A binder for this site on a DUF1934 domain-containing protein from Bacillota faces a mixed chemical problem: the target's strands and loops set greasy side chains such as Val9, Ile22 and Ile71 among charged ones such as Asp20, Glu43 and Lys67. Burying the first kind pays, while stripping water from the second is costly without a polar partner.

Target sequence: MTKDVLVTVRGLQMTPDGDDTIEVTTTGKYYEKDGKRYLFYDEIGDDTNLIVKNSIQITEEHVSVSKKGLINAQMNFEKENKLVSVYETPYGQMEMGVYTTGICIDERDDFLELKLEYLLEINNQHVSDSEILLQIRPQTN

Starting nanobody: QVQLVESGGGLVQAGGSLRLSCAASGFRLSSADVYWYRQAPGKEREWVAAIFSINGRIEYADSVKGRFTISRDNAKNTVYLQMNSLKPEDTAVYYCYVFRFLSYWGQGTQVTVSA

Backbone model:
Amino acid sequence: MTKDVLVTVRGLQMTPDGDDTIEVTTTGKYYEKDGKRYLFYDEIGDDTNLIVKNSIQITEEHVSVSKKGLINAQMNFEKENKLVSVYETPYGQMEMGVYTTGICIDERDDFLELKLEYLLEINNQHVSDSEILLQIRPQTN
Amino acid sequence: QVQLVESGGGLVQAGGSLRLSCAASGFRLSSADVYWYRQAPGKEREWVAAIFSINGRIEYADSVKGRFTISRDNAKNTVYLQMNSLKPEDTAVYYCYVFRFLSYWGQGTQVTVSA
Repeated sequence: MTKDVLVTVRGLQMTPDGDDTIEVTTTGKYYEKDGKRYLFYDEIGDDTNLIVKNSIQITEEHVSVSKKGLINAQMNFEKENKLVSVYETPYGQMEMGVYTTGICIDERDDFLELKLEYLLEINNQHVSDSEILLQIRPQTN
Repeated sequence: QVQLVESGGGLVQAGGSLRLSCAASGFRLSSADVYWYRQAPGKEREWVAAIFSINGRIEYADSVKGRFTISRDNAKNTVYLQMNSLKPEDTAVYYCYVFRFLSYWGQGTQVTVSA
């Protein structure tokens, strides 16, 4: 069953120049089917024609993120593995290595939290240590 | 909360120069990819330049290469687009787009190049 949810997405990125966190809370759709969790939400700019549509599939072993918009991306996370993610940018297709060091799911009655910890590589060069925190709760307060 | 503010647009004659600014608050621009896009009336949005902030890579669209320069001032948390040798076909609203897992857009700044 599809549910209306509030989605909080927090991205932490750690680099030699310093750590930085960004966060957004938005609305989305959530459902579970056949032991898999699905989340959909949009990133919308001030111009409503600027939309990035997110589709996230979550299991305990694997998370996939599909982004469609000005940047198209497919990111794949598998615990203790390096998978190739593909970004379609205006200046060409770019492959990124995503080595996932942690996938943690904390589920309560009206709350789901996903924490992804990973190392990011571009052209075989280390770029960042990263964390994505995803919190999902019913849209009713 | 992330905010992006573009500025520096205006009216300029062909051959002239302008410098656009994209000032950010709520996060460090050095931690994200920053793109300049433009949209002319009746046309699709067009990528212009990018700075891939994590590794410092810079890319330009062929139509502006050699005329436009993207740069970043980390102390001011601002990305610039220096536009030289401007042509009437550069007339557009210019947008700053920031990508780091999440995407952010500014409101745009109008650049008008008269013949």

All structures and effects here are computed, and none has been confirmed by experiment. Residues are numbered sequentially along each chain, not by an antibody scheme. Every swap is in the binder, and each design is made from and compared with the running best, initially the starting nanobody.

What does L102F do in CDR3, where leucine packs against target Val9, Ile22, Glu23, Val24 and Glu43?

Prediction: Binding is essentially unchanged, and the swap is set aside. The ring reaches target Gly11 but leaves Glu23 and Glu43, perhaps an even trade.

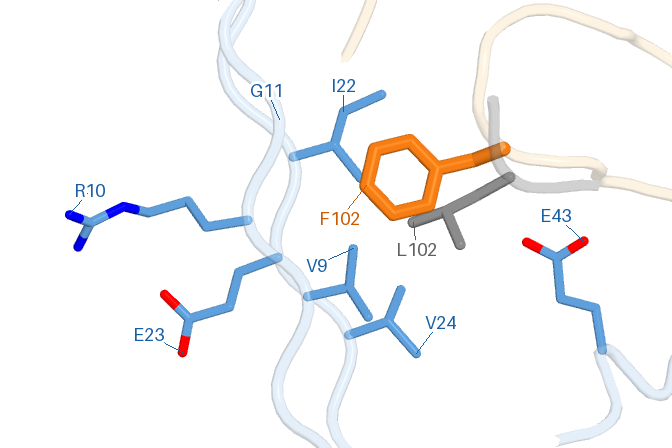
L102F among target Val9, Ile22 and Val24, with the old side chain gray, the new one orange and target residues blue. Dashes in these pictures mark polar contacts in a single prediction; only those that persist from model to model count as bonds in the text.

What about F101S? This CDR3 ring touches target Val9, Val65, Lys67, Met75 and Ile132, and its backbone hydrogen-bonds to Lys67.

Prediction: The design is predicted to bind more weakly and is dropped. Serine only grazes target Gly11 and Lys67, apparently offering nothing to replace the lost packing and hydrogen bond.

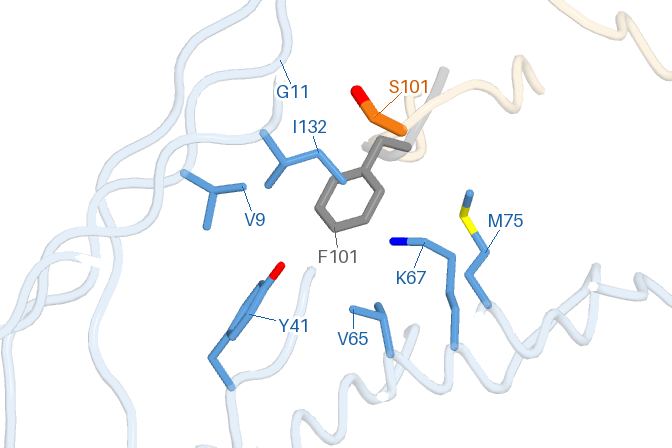
F101S with target Val9, Val65, Lys67, Met75 and Ile132.

How does Y35L fare in CDR1, where tyrosine rests on target Ile71?

Prediction: It is expected to help, and becomes the running best. Leucine keeps target Ile71 and adds Pro90, suggesting that a compact, nonpolar side chain fits better between these loops. Elsewhere, binder Trp105 gains a hydrogen bond to the target's Asp47 backbone.

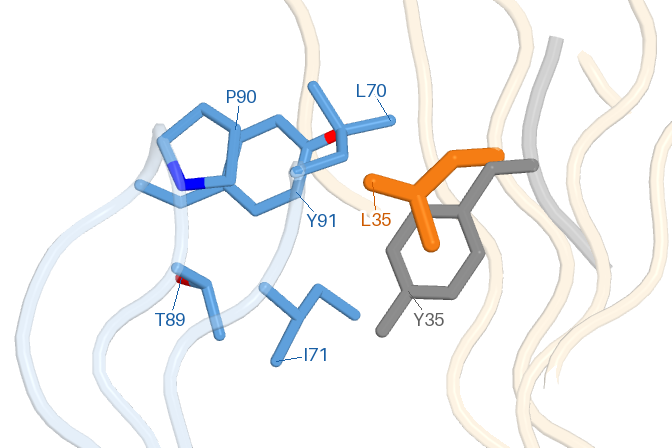
Y35L beside target Ile71 and Pro90.

What follows from F27L+I54F+L102F? Phe27 in CDR1 touches target Ile22, Ile54 in CDR2 touches Met96 and Ile122, and Leu102 touches Val9, Ile22 and Val24.

Prediction: The trio is predicted to destabilize the complex and is discarded. Leu27 retains target Ile22, Phe54 meets Met94, Ile122 and Val127, and Phe102 loses Ile22. That loss may matter, but no swap can be singled out.

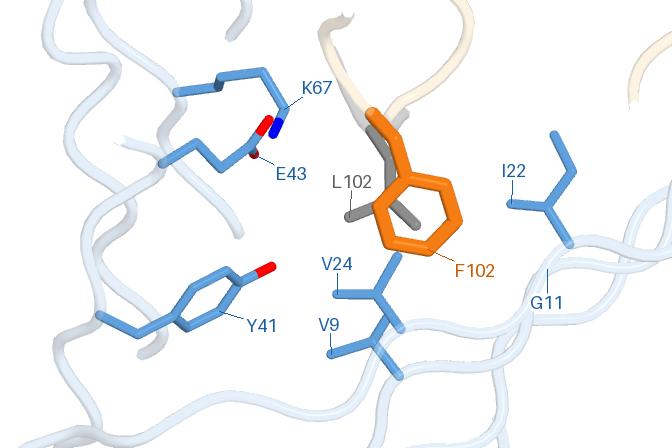
L102F with target Val9, Ile22 and Val24.

What happens with F101K, replacing the ring that lies against target Val9, Val65, Met75 and Ile132?

Prediction: Binding is predicted to be far worse, so Phe101 stays. The model finds no reliable placement for the binder. A positive charge may be unwelcome among these nonpolar residues and close to target Lys67.

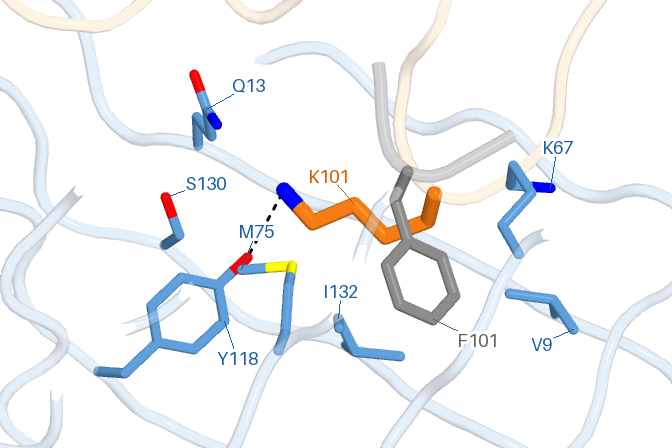
F101K near target Val9, Lys67, Met75 and Ile132.

Where does D33G+Y97V+F99I lead? Asp33 in CDR1 brushes target Tyr87; in CDR3, Tyr97 covers Leu50, Leu70 and Ile71, and Phe99 covers Lys67, Ile71 and Tyr87.

Prediction: These swaps are expected to hurt and are not kept. Gly33 has no stable contact, Val97 loses target Leu50, and Ile99 loses Lys67. Smaller side chains plausibly cover this patch less well, though their separate effects are unknown.

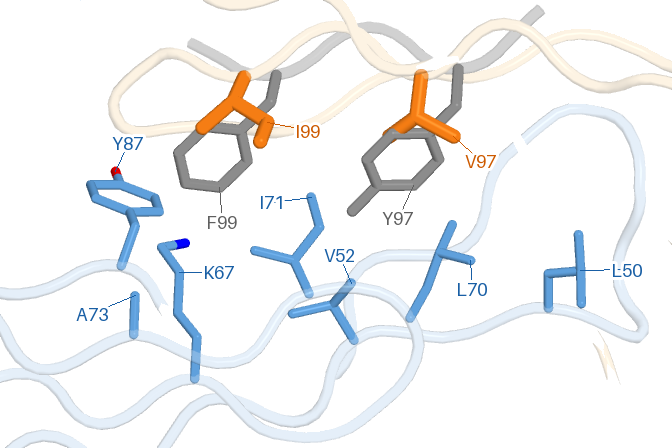
Y97V+F99I with target Leu50, Lys67, Leu70, Ile71 and Tyr87.

How does CDR3 respond to Y97R+F101L+L102R? Tyr97 sits on target Leu50, Leu70 and Ile71, Phe101 on Val9, Val65, Met75 and Ile132, and Leu102 on Val9, Ile22 and Val24.

Prediction: The complex is predicted to be greatly destabilized, and the running best stands. No dependable binding arrangement emerges. Placing arginines against greasy surfaces is a likely cost, but Leu101 may contribute too.

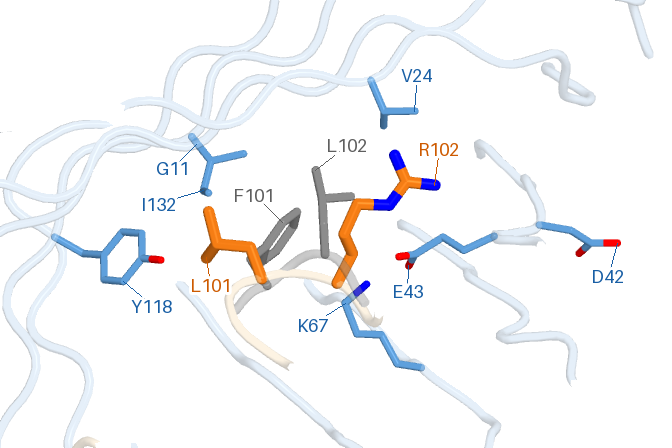
F101L+L102R laid onto the earlier design's pose, near target Val24, Glu43, Lys67 and Ile132.

What does I54L change, given that isoleucine touches target Met96 and Ile122?

Prediction: Predicted binding holds about level, and Ile54 remains. Leucine keeps target Ile122 and exchanges Met96 for Leu120 and Val127, so this patch seems to accept either shape.

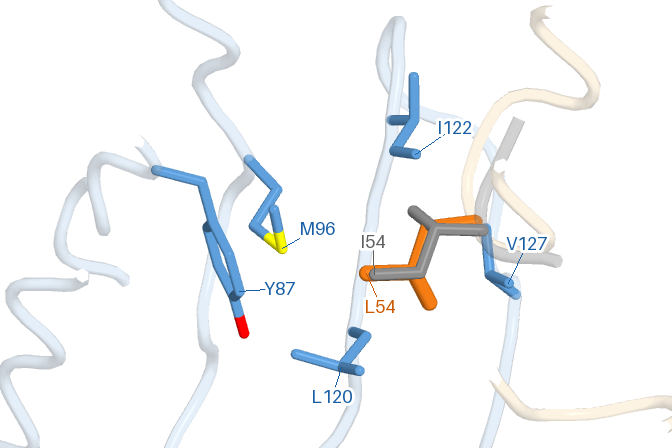
I54L among target Met96, Leu120, Ile122 and Val127.

What comes of I54V+F99Y+F101L? Ile54 contacts target Met96 and Ile122, Phe99 contacts Lys67, Ile71 and Tyr87, and Phe101 contacts Val9, Val65, Met75 and Ile132.

Prediction: This design is predicted to bind much more weakly and is abandoned. The binder's position is too uncertain for contacts to explain why. Both designs containing F101L fare badly, but neither isolates it.

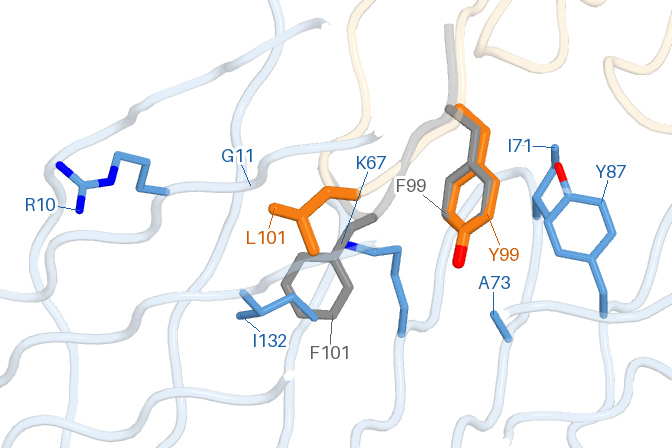
F99Y+F101L with target Lys67, Ile71, Tyr87 and Ile132.

And D33S+I54Q+F101E? Asp33 skims target Tyr87, Ile54 lies on Met96 and Ile122, and Phe101 lies on Val9, Val65, Met75 and Ile132.

Prediction: The design is predicted to bind more tightly and takes over as the running best. Ser33 makes no lasting contact, and Gln54 keeps target Met96. Glu101 packs against Gly11 and Ile132 and preserves the backbone hydrogen bond to Lys67, while binder Ser31 and Arg100 gain hydrogen bonds to target Asp20. An acid may suit the neighborhood of Lys67, although no salt bridge appears and the credit belongs to the whole set.

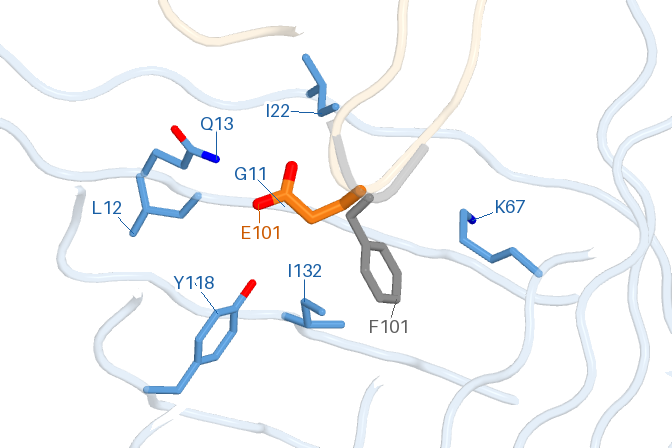
F101E near target Gly11, Gln13, Lys67 and Ile132.

What does L102F do in this background, where leucine touches target Val9, Ile22, Glu23 and Val24?

Prediction: It is expected to hurt badly, so Leu102 stays. The ring loses only target Glu23, too little to explain the drop. Since the same swap was neutral in the starting nanobody, its effect seems to depend on the surrounding binder residues.

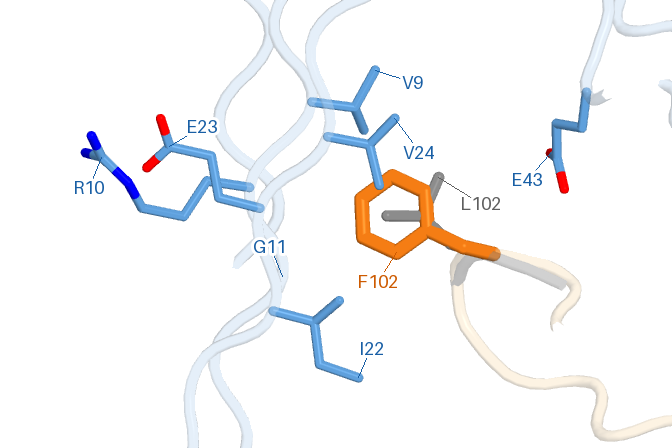
L102F with target Val9, Ile22, Glu23 and Val24.

How about F27L+R28K+L102F? Phe27 touches target Ile22, Arg28 hydrogen-bonds to Asp20 and the Asp17 backbone, and Leu102 rests on Val9, Ile22, Glu23 and Val24.

Prediction: Much worse binding is predicted, and none of the swaps is kept. Leu27 holds target Ile22, and Lys28 keeps Asp20 but trades the Asp17 backbone for that of Asp19. Phe102 shifts to Val24, Tyr41 and Glu43, leaving Val9 and Ile22. Given its effect alone, L102F could account for the decline.

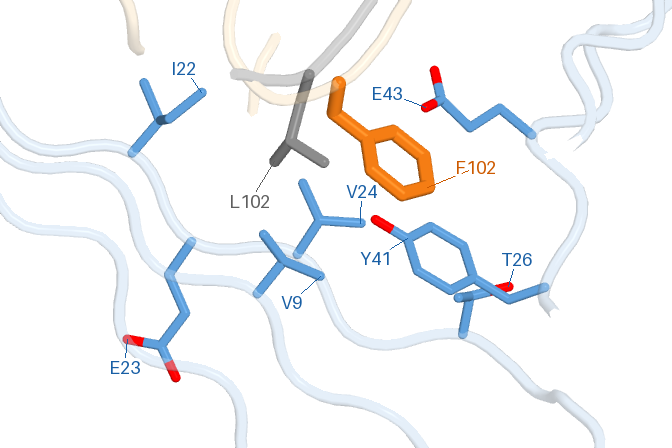
L102F among target Val9, Ile22, Val24, Tyr41 and Glu43.

What results from F27L+F52I+Y104F? Phe27 touches target Ile22, Phe52 in CDR2 touches Thr89 and Met94, and Tyr104 in CDR3 grazes Ile22 and Glu23.

Prediction: Together they are predicted to stabilize the complex, giving a new running best. Leu27, Phe104 and binder Val2 all pack against target Ile22, Ile52 meets Tyr91 and Met94, and binder Ser103 adds a hydrogen bond to target Glu43. Snugger nonpolar cover around Ile22 is a possible reason, though no swap is isolated.

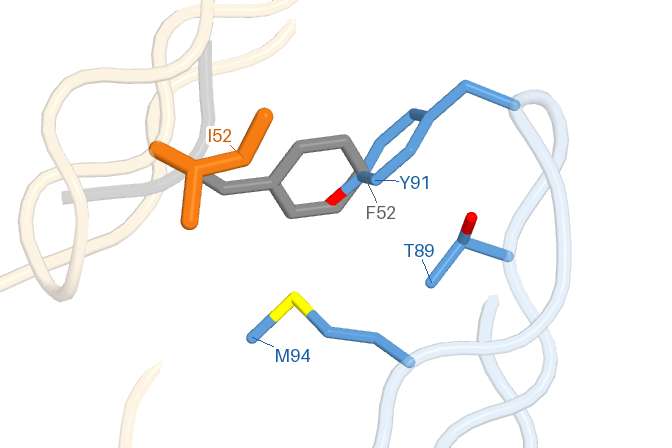
F52I beside target Thr89, Tyr91 and Met94.

What is the effect of L102N, with leucine spanning target Val9, Ile22, Glu23, Val24 and Glu43?

Prediction: Weaker binding is predicted, and the swap is dropped. Asparagine retains only target Val24 and Glu43. Its polar amide is similar in size to leucine's side chain but probably a poor partner for Val9 and Ile22.

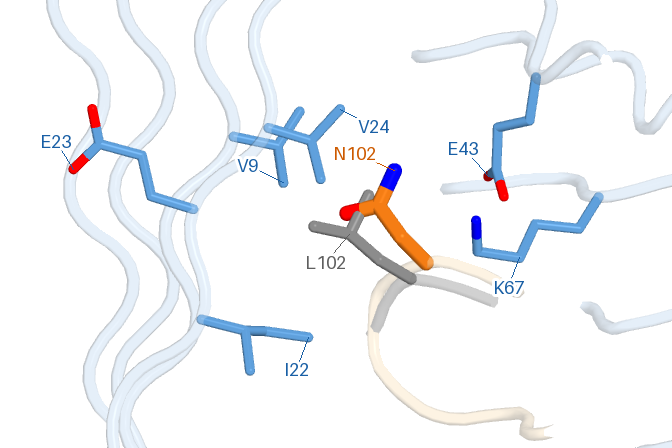
L102N with target Val9, Ile22, Val24 and Glu43.

What does R28T+Q54A+L102N bring? Arg28 lies along target Asp17, Gly18 and Asp20, Gln54 touches Val127, and Leu102 spans Val9, Ile22, Glu23, Val24 and Glu43.

Prediction: The combination is expected to hurt and is set aside. Thr28 keeps only target Asp20, Ala54 touches Ile122 and Val127, and Asn102 again holds just Val24 and Glu43. L102N alone may be enough to explain this.

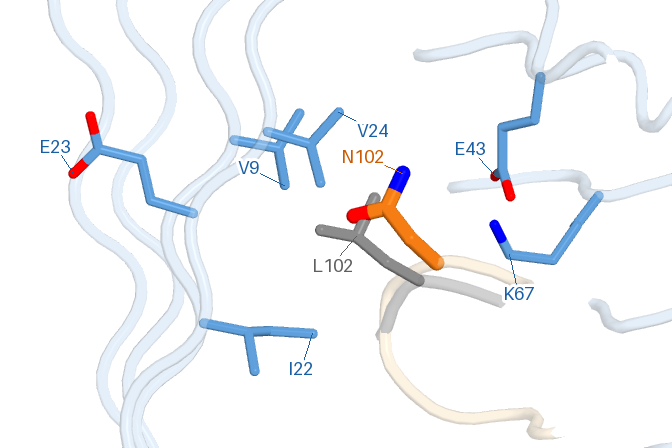
L102N near target Val9, Ile22, Glu23, Val24 and Glu43.

The best design overall carries F27L+D33S+Y35L+F52I+I54Q+F101E+Y104F and is predicted to bind far better than the starting nanobody, with a confidently modelled interface.

Final nanobody: QVQLVESGGGLVQAGGSLRLSCAASGLRLSSASVLWYRQAPGKEREWVAAIISQNGRIEYADSVKGRFTISRDNAKNTVYLQMNSLKPEDTAVYYCYVFRELSFWGQGTQVTVSA

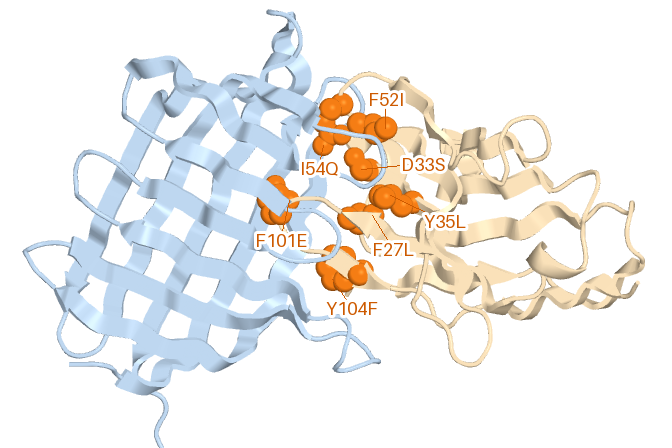
The whole final complex, with the target pale blue, the binder pale orange and side chains that differ from the start as orange spheres.

The predictions favor an interface centered on CDR3. Binder position 102 suits leucine against target Val9, Ile22 and Val24, with nonpolar Leu27 and Phe104 also covering Ile22. Leucine is preferred to tyrosine at 35, against target Ile71 and Pro90, while Phe99 covers Ile71 and Tyr87, and Trp47 and Ile52 meet Tyr91. Polar support comes from binder Arg100, which forms a salt bridge with target Asp20, from Arg28 and Ser31 at the same aspartate, and from Ser103 at target Glu43. Position 101 accepts phenylalanine or, alongside D33S+I54Q, glutamate, both with a backbone hydrogen bond to target Lys67. The predictions argue against serine or lysine at 101 and asparagine or phenylalanine at 102, and, less certainly because the swaps come in groups, against leucine at 101, arginine at 97 or 102, and shrinking 97 and 99 together.